Designing a minibinder for archaeal ribonuclease P protein component 2

The binder covers a beta-sheet face of archaeal ribonuclease P protein component 2, along with the flanking helices and the N-terminal tail. Exposed aromatic side chains lie on the sheet, with arginines and lysines among and around them.

Target sequence: MKYRIPKSMRDKKRYLKVRLIAETTFTQDEVRHALWGSLLQLVGDLGASRTQTWVSSWEEEPGEGYVRCAIPAVDTVIVALKLITEMRKSHVTFVIEGVSGTIKSLRNAPDGAKIK

Starting binder, 73 residues: QYYFEFKSEDDIIDGMFDLMEEALKLSASEFRKEFANFMKAAESVFEKTGNEKLKKNIESEAEFVLSLIEANQ

Predicted complex (target, then binder):
Amino acid sequence: MKYRIPKSMRDKKRYLKVRLIAETTFTQDEVRHALWGSLLQLVGDLGASRTQTWVSSWEEEPGEGYVRCAIPAVDTVIVALKLITEMRKSHVTFVIEGVSGTIKSLRNAPDGAKIK
Amino acid sequence: QYYFEFKSEDDIIDGMFDLMEEALKLSASEFRKEFANFMKAAESVFEKTGNEKLKKNIESEAEFVLSLIEANQ
């Protein structure tokens, strides 16, 4: 099998730029766990798997990173993120700063990417 | 066997998302091989940009994925 970055895969995915507002820092693994747990509660095991949701490039300070998911799942993932109000007994708030088909668009926006 | 070609840091990040998603189908040995190929392909971009923070993040993500694969074997 030959690995490439397939156009069809990227054309079927969206990137969300996500910021976490909290009084302490959280690791990428903690963010992945919290998001997956919220997705499970929202849409169940099969629903969560179908979203094809991944977290990467998480920076603990200032608390931001990227989430990639299937295009039909964008609204579900946004809701799942907003439903996370507590991690490790501390109040948290996730903010979606932008949604785009490319990481480049999200990186270059001064106040967040325009939604496209 | 995967083929990697990266022109920018954004390509590397996109590629890592793809590799992590595909890793669920790989053995630990296969993943180690494919990640080595990934980093070899990314080398010129990292040398050009000097972005050690991204490089360390990618390496950390690979270790996380590898631990998941090994836990399932």
């Amino acid at each position: 099998m030959k690995y490439r970055i397939p156009k069809s895969m990227r054309d079927k995915k969206r990137y969300l730029k996500v910021r976490l507002i909290a009084e302490t820092t959280f690791t990428q693994d903690e963010v992945r766990h919290a998001l997956w747990g919220s997705l499970l509660q929202l849409v169940g095991d099969l629903g969560a798997s179908r979203t094809q949701t991944w977290v990467s490039s998480w920076e603990e300070e200032p608390g931001e990173g990227y989430v990639r998911c299937a295009i039909p799942a964008v609204d579900t993932v946004i809701v799942a993120l907003k439903l996370i109000t507590e991690m490790r007994k501390s109040h948290v708030t996730f903010v979606i700063e932008g949604v785009s088909g490319t990481i480049k668009s999200l990186r270059n926006a001064p106040d967040g990417a325009k939604i496209k | 066997q995967y083929y990697f070609e990266f022109k920018s840091e954004d390509d590397i990040i996109d590629g890592m998302f793809d590799l992590m998603e595909e890793a669920l189908k790989l053995s630990a040995s296969e993943f180690r091989k494919e990640f080595a190929n990934f980093m070899k392909a990314a080398e010129s971009v990292f040398e050009k940009t000097g972005n050690e923070k991204l490089k360390k993040n990618i390496e950390s993500e690979a270790e996380f994925v590898l631990s998941l694969i090994e836990a399932n074997q």

The binder's helix 1 lays F17, M20 and L24 against target W54 and points acidic residues at the nearby positive charges. Helix 3 runs past target S56 and R32, and the binder's N-terminal loop pairs with the target's tail. All structures and binding effects here are computed, so they are plausible guesses and not measurements.

The first mutant is L19→V + E21→D + N57→I. Binder E21 forms salt bridges with target K13 and R68, N57 grazes target S57 and W58, and L19 has no steady partner. Owing to these swaps, the complex is predicted to weaken. No reliable pose emerges; the shorter aspartate may fall short of the basic pair, but its effect is not isolated.

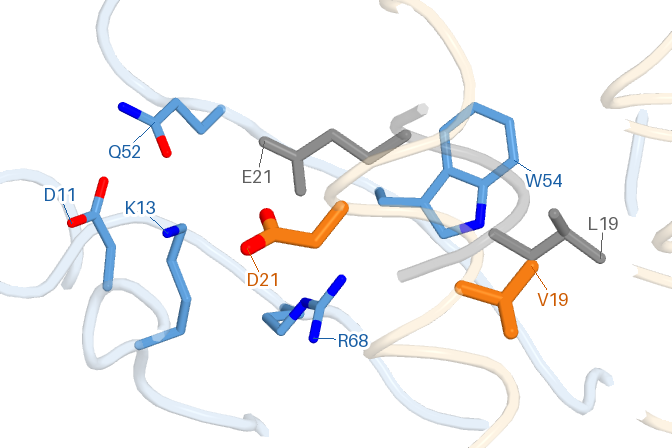
E21→D and L19→V near target K13, W54 and R68, with old side chains gray, new ones orange and target residues blue. Only one of the repeated predictions is pictured each time, with dashes for its possible hydrogen bonds; the text follows the consensus of the predictions, so the two can differ.

In Y3→N + D11→E + E22→P, the original Y3 rests on target K2 and pairs backbones with target Y3, while D11 and E22 only brush target R10 and M9, respectively. Predicted binding under these swaps is impaired. The binder's placement is uncertain, though proline, which lacks a backbone NH, could disturb helix 1.

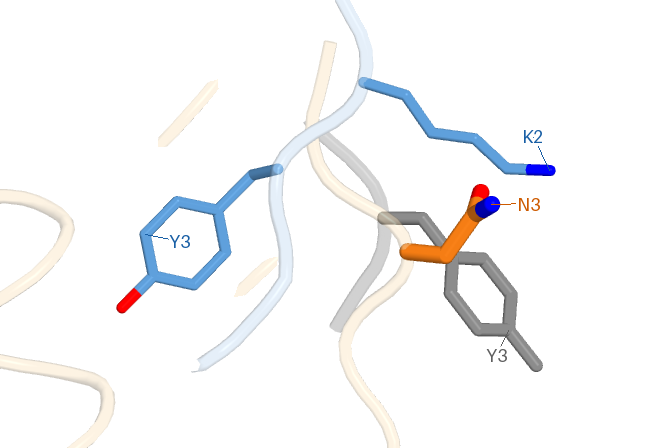
Y3→N, overlaid on the earlier pose, beside target K2 and Y3.

D10→E lengthens an acid that lies against target I103 and K104 and pairs with R107. Once it is in the sequence, affinity is expected to be lower. The charge is unchanged, and there is no dependable pose to explain the loss.

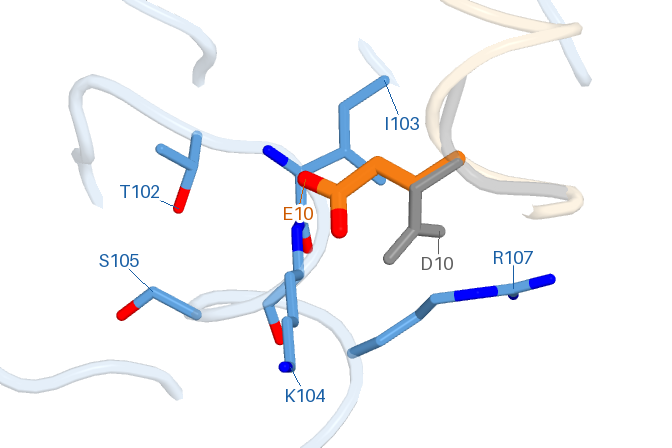
D10→E, overlaid on the earlier pose, beside target I103, K104 and R107.

D14→E makes the same change a turn along helix 1, where the aspartate pairs with target R10 and hydrogen-bonds to Y15. Benchmarked against the starting design, this mutant ranks far higher for predicted binding and is carried forward. E14 leaves target R10, settles against Y15 and I103, and hydrogen-bonds to the I103 backbone. The extra methylene probably brings that backbone within reach. Binder I13 and F17 also gain contact with target Y66 and V55, respectively.

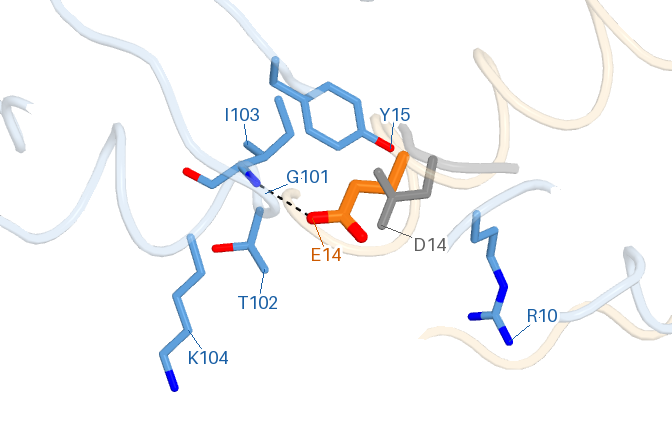
D14→E among target R10, Y15 and I103.

Consider Y3→H + E21→D + E22→P. Binder Y3 lies along target K2 to R4, E22 touches target M9, and E21 contacts target M9, Q52 and W54 besides bridging K13 and R68. The combination greatly worsens modelled binding. H3 keeps the backbone pairing and P22 meets target W54, but D21 retains only target M9. The lost salt bridges and a proline-strained helix are both plausible causes.

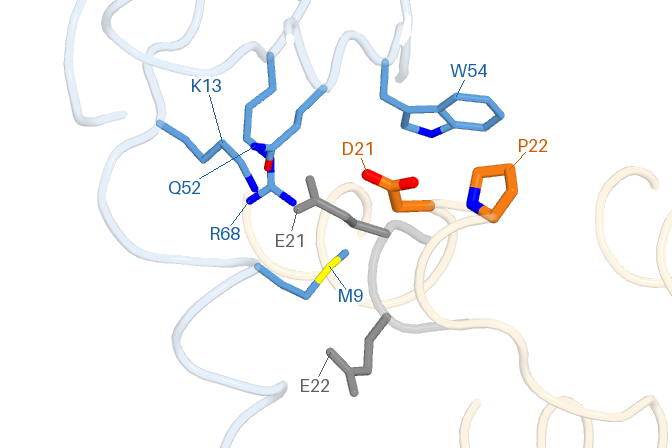
E21→D and E22→P near target M9, K13, W54 and R68.

Y2→R + E5→L + I13→M replaces a tyrosine resting on target R4 and I5, a glutamate skimming target K2, and an isoleucine against target Y66 and I103. For this mutant, predicted affinity falls sharply relative to the best design so far. M13 keeps its partners and adds target R107, but R2 and L5 find none, the pose shifts, and binder Y3 loses its backbone pairing. The target's basic tail may repel the new arginine.

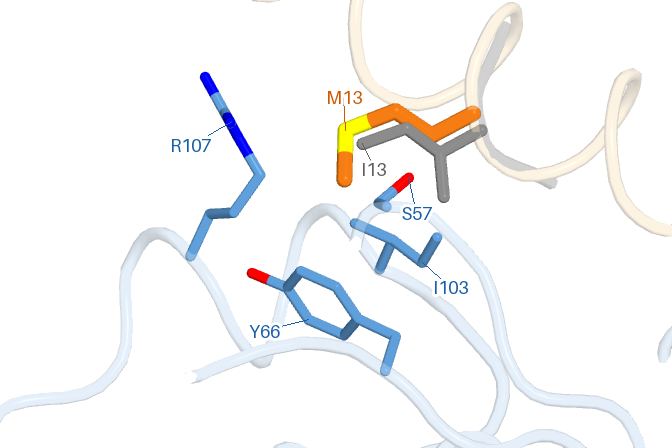
I13→M beside target Y66, I103 and R107.

In G15→A + E22→A + E61→D, G15 starts without a steady contact, E22 touches target M9, and E61 hydrogen-bonds to target Q28, S56 and the S57 backbone. Owing to these swaps, the modelled complex strengthens, and all are kept. D61 holds target Q28 and S56 and trades the backbone bond for a salt bridge with R32, while A22 makes only glancing contact. A15 and binder D18 now meet target Y3, and the loop's backbone pairing moves to binder E5 and target K2. Either the new salt bridge or the rearranged tail could account for the gain.

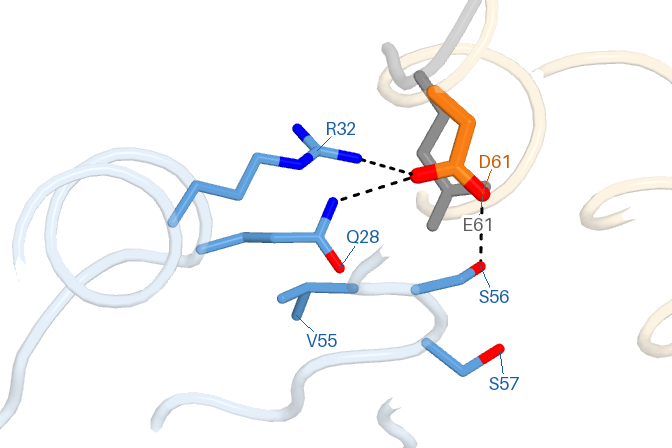
E61→D among target Q28, R32, S56 and S57.

Next is E5→Q + E14→Y + E21→G. Binder E5 pairs with target K2, E14 holds the target I103 backbone, and E21 bridges target K13 and R68. Binding under these swaps is predicted to be severely impaired. No pose can be trusted, but neither tyrosine nor glycine offers a carboxylate, which likely costs helix 1 its polar anchors.

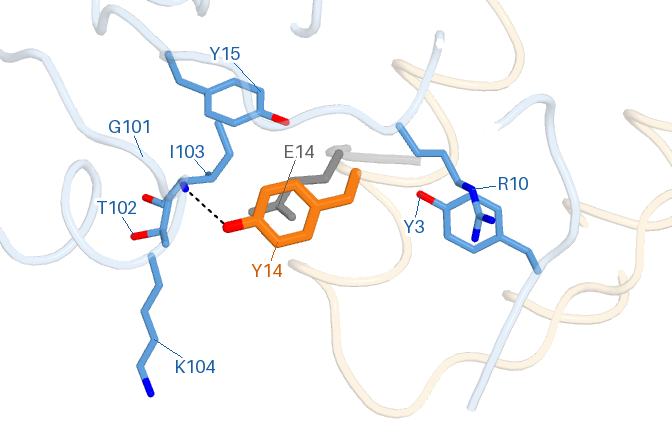
E14→Y near target R10, Y15 and I103.

E14→D + M20→Q + D61→E restores the original acids facing target I103 and R32, and puts an amide where methionine covers target W54. With these in the sequence, expected affinity is much lower. The binder has no well-defined placement. Undoing earlier swaps may be enough to explain this, so the cost of a polar residue at position 20 remains unclear.

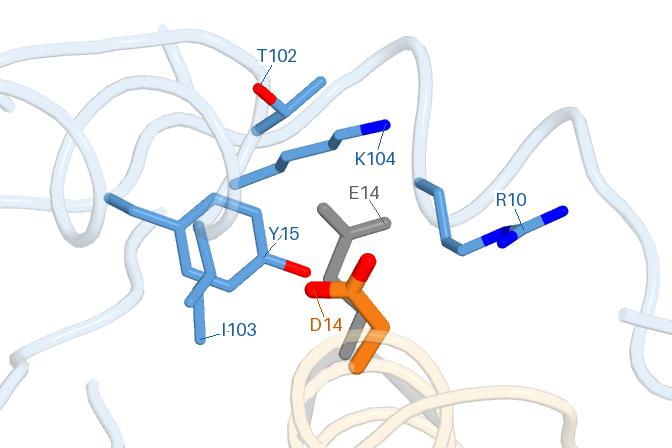
E14→D near target R10, Y15 and I103.

K53→N removes a helix 3 lysine that leans on target E59. Compared with the best design so far, the mutant ranks about equally for predicted binding and is not adopted. N53 has no lasting partner, which suggests that this contact contributes little.

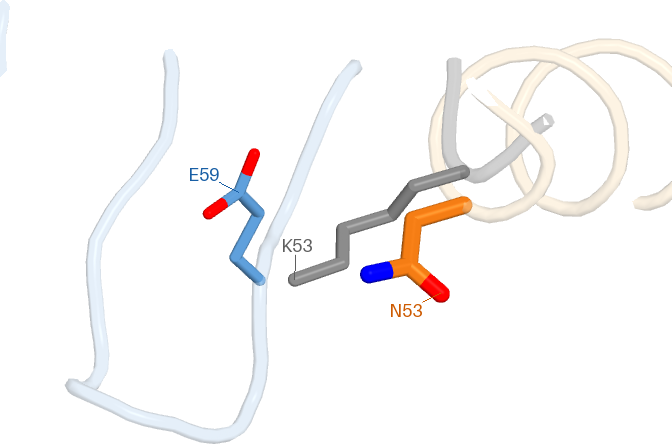
K53→N opposite target E59.

Take D10→E + N57→S + S60→D. Binder D10 contacts target I103, K104 and R107, N57 rests on target S57, and S60 just reaches target Q28. The set improves predicted binding and becomes the best design so far. The binder's new S57 hydrogen-bonds to target Q28 and the backbones of target S57 and W58. D60 bonds to target Q28 and forms a salt bridge with R32, and E10 keeps the old partners while adding packing against target R107. Since D10→E alone fares worse in the starting design, the helix 3 swaps are the likelier source of the gain, although E10 may behave differently in this background.

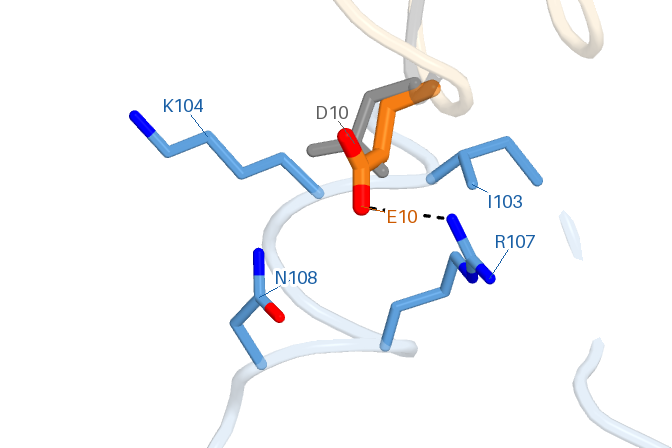
D10→E beside target I103, K104 and R107.

In I58→Y + D61→T + L68→T, the old I58 grazes target S56, D61 engages target Q28, S56 and R32, and L68 lies on target W54. Computed affinity for this mutant drops steeply. Y58 gains a hydrogen bond to target S57, but T61 keeps only target Q28, and T68 leaves the interface. The new bond apparently cannot replace a salt bridge and hydrophobic cover for the tryptophan.

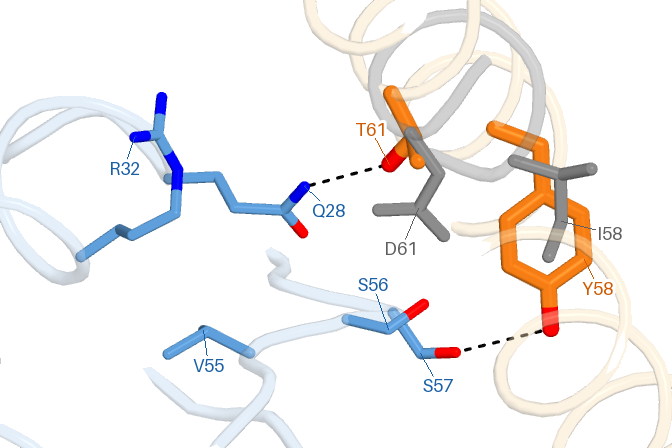
D61→T and I58→Y near target Q28, R32, S56 and S57.

D18→N + M20→K + D61→Y alters the aspartate contacting target Y3, I5 and R68, the methionine on target W54, and the aspartate paired with target R32. Owing to these swaps, the predicted complex weakens greatly. There is no reliable pose to inspect, but removing acids and adding a lysine probably suits this basic surface poorly.

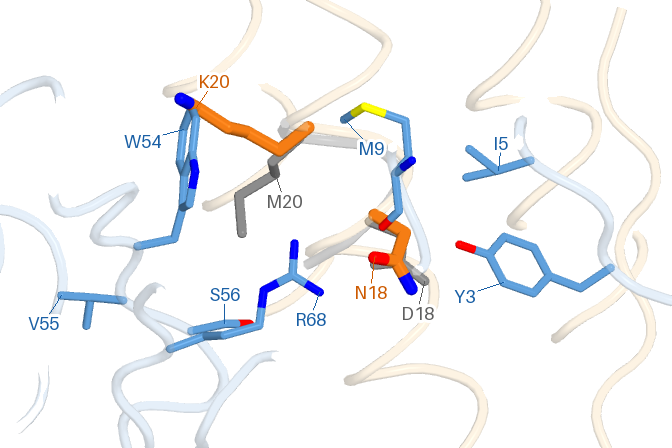
D18→N and M20→K, overlaid on the earlier pose, near target Y3, I5, W54 and R68.

In F6→V + K53→H + D60→N, F6 brushes target Y3, K53 touches target E59, and D60 engages target Q28 and R32. Modelled binding under these swaps is roughly preserved, and they are not carried forward. N60 hydrogen-bonds to target Q28, D29 and R32, while V6 and H53 make only faint contact. Hydrogen bonds may therefore be able to stand in for the salt bridge at position 60.

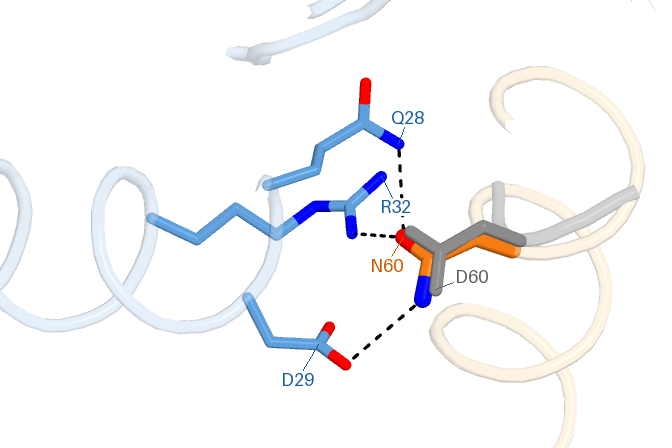
D60→N beside target Q28, D29 and R32.

Y3→H + A15→G + E21→P changes a tyrosine now paired with the target R4 backbone, the alanine against target Y3, and the glutamate bridging target K13 and R68. Once these are in place, affinity is predicted to be far lower. H3 and G15 lose hold of the target, and P21 touches only its W54. Lost salt bridges, a looser tail and two poor helix formers could all contribute.

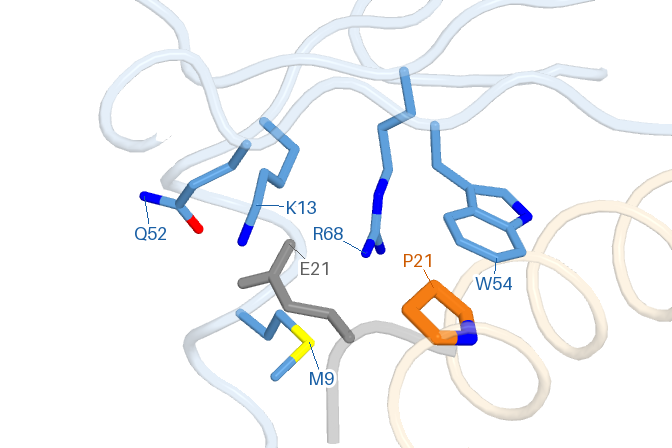
E21→P near target K13, Q52, W54 and R68.

In E5→M + L24→A + D61→R, E5 rests on target K2, L24 on target W54, and D61 among target Q28, R32 and S56. Set against the best design so far, the mutant ranks far lower for predicted binding. The binder adopts a different pose, with M5 and A24 off the target and R61 against target W36, W54 and the T53 backbone. Repulsion from target R32 may drive the move, helped by the loss of the leucine.

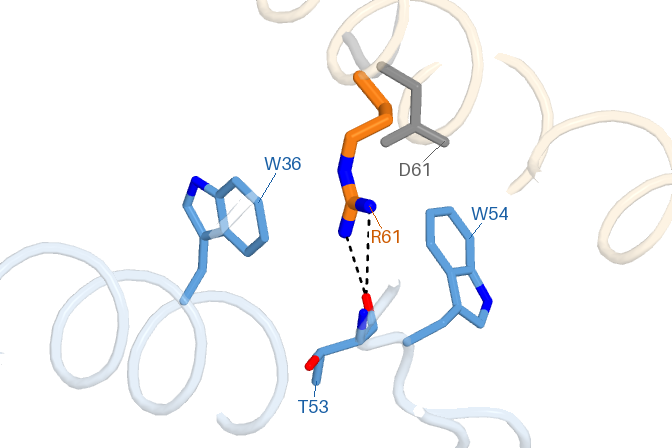
D61→R, with the old binder overlaid on the new pose, near target W36, T53 and W54.

Consider E9→W + D18→W + L19→I. Binder E9 forms a salt bridge with target R107, D18 forms one with target R68 and hydrogen-bonds to target Y3, and L19 skims target I5. Together the swaps make computed binding much worse. W9 lies on target R107, W18 spreads over target I5, M9, R10, K13 and R68, and I19 meets target Y3. The added bulk seems a poor exchange for the charge pairs.

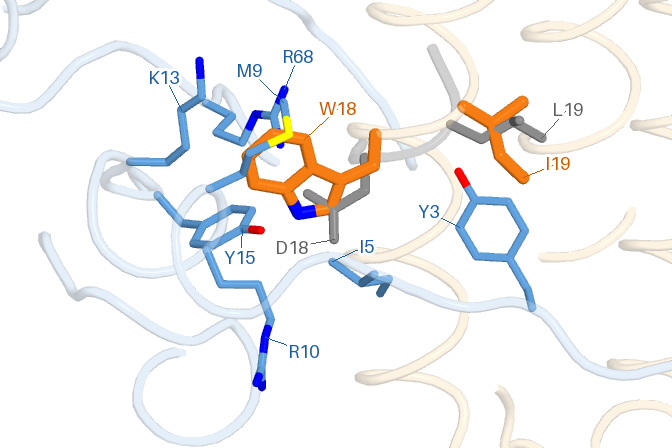
D18→W and L19→I among target Y3, I5, M9, R10, K13 and R68.

The best design overall carries D10→E + D14→E + G15→A + E22→A + N57→S + S60→D + E61→D. It is predicted to bind far better than the starting design, and its interface is modelled with confidence.

Final sequence: QYYFEFKSEEDIIEAMFDLMEAALKLSASEFRKEFANFMKAAESVFEKTGNEKLKKSIEDDAEFVLSLIEANQ

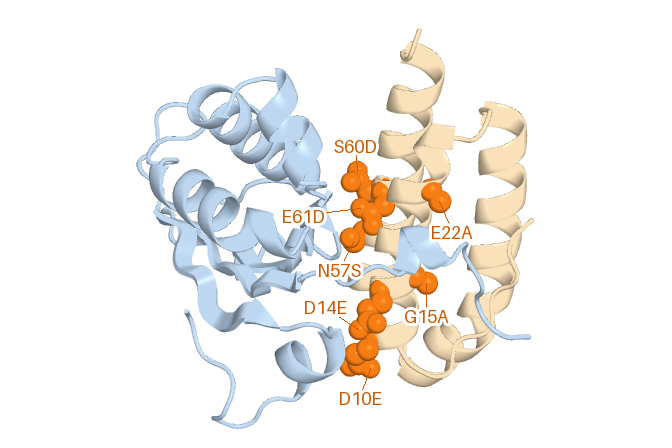
The whole final complex, with the target pale blue, the binder pale orange and side chains that differ from the start as orange spheres.

Against this target, the predictions favor a hydrophobic center surrounded by acids of suitable length. Binder F17 sits among target Y15, W54 and Y66, and M20, L24 and L68 add cover for W54, although none of these is tested alone. The clearest preference is for glutamate at position 14, which reaches the target I103 backbone. Combined swaps also support E21 facing target K13 and R68, D18 facing R68, and alanine at 15 against target Y3. On helix 3, the predictions favor short polar side chains near target Q28, R32 and the strand from S56 to W58: serine at 57, aspartate at 61, and aspartate or perhaps asparagine at 60. Binder position 53 appears tolerant.

The predictions disfavor mutants that put proline in helix 1, shorten or remove E21, replace the acids at 14, 18 or 61 with neutral or basic residues, strip hydrophobic cover from target W54, or detach the binder's loop from the target's tail. These warnings come from swaps made together, so each is less certain than the case for E14.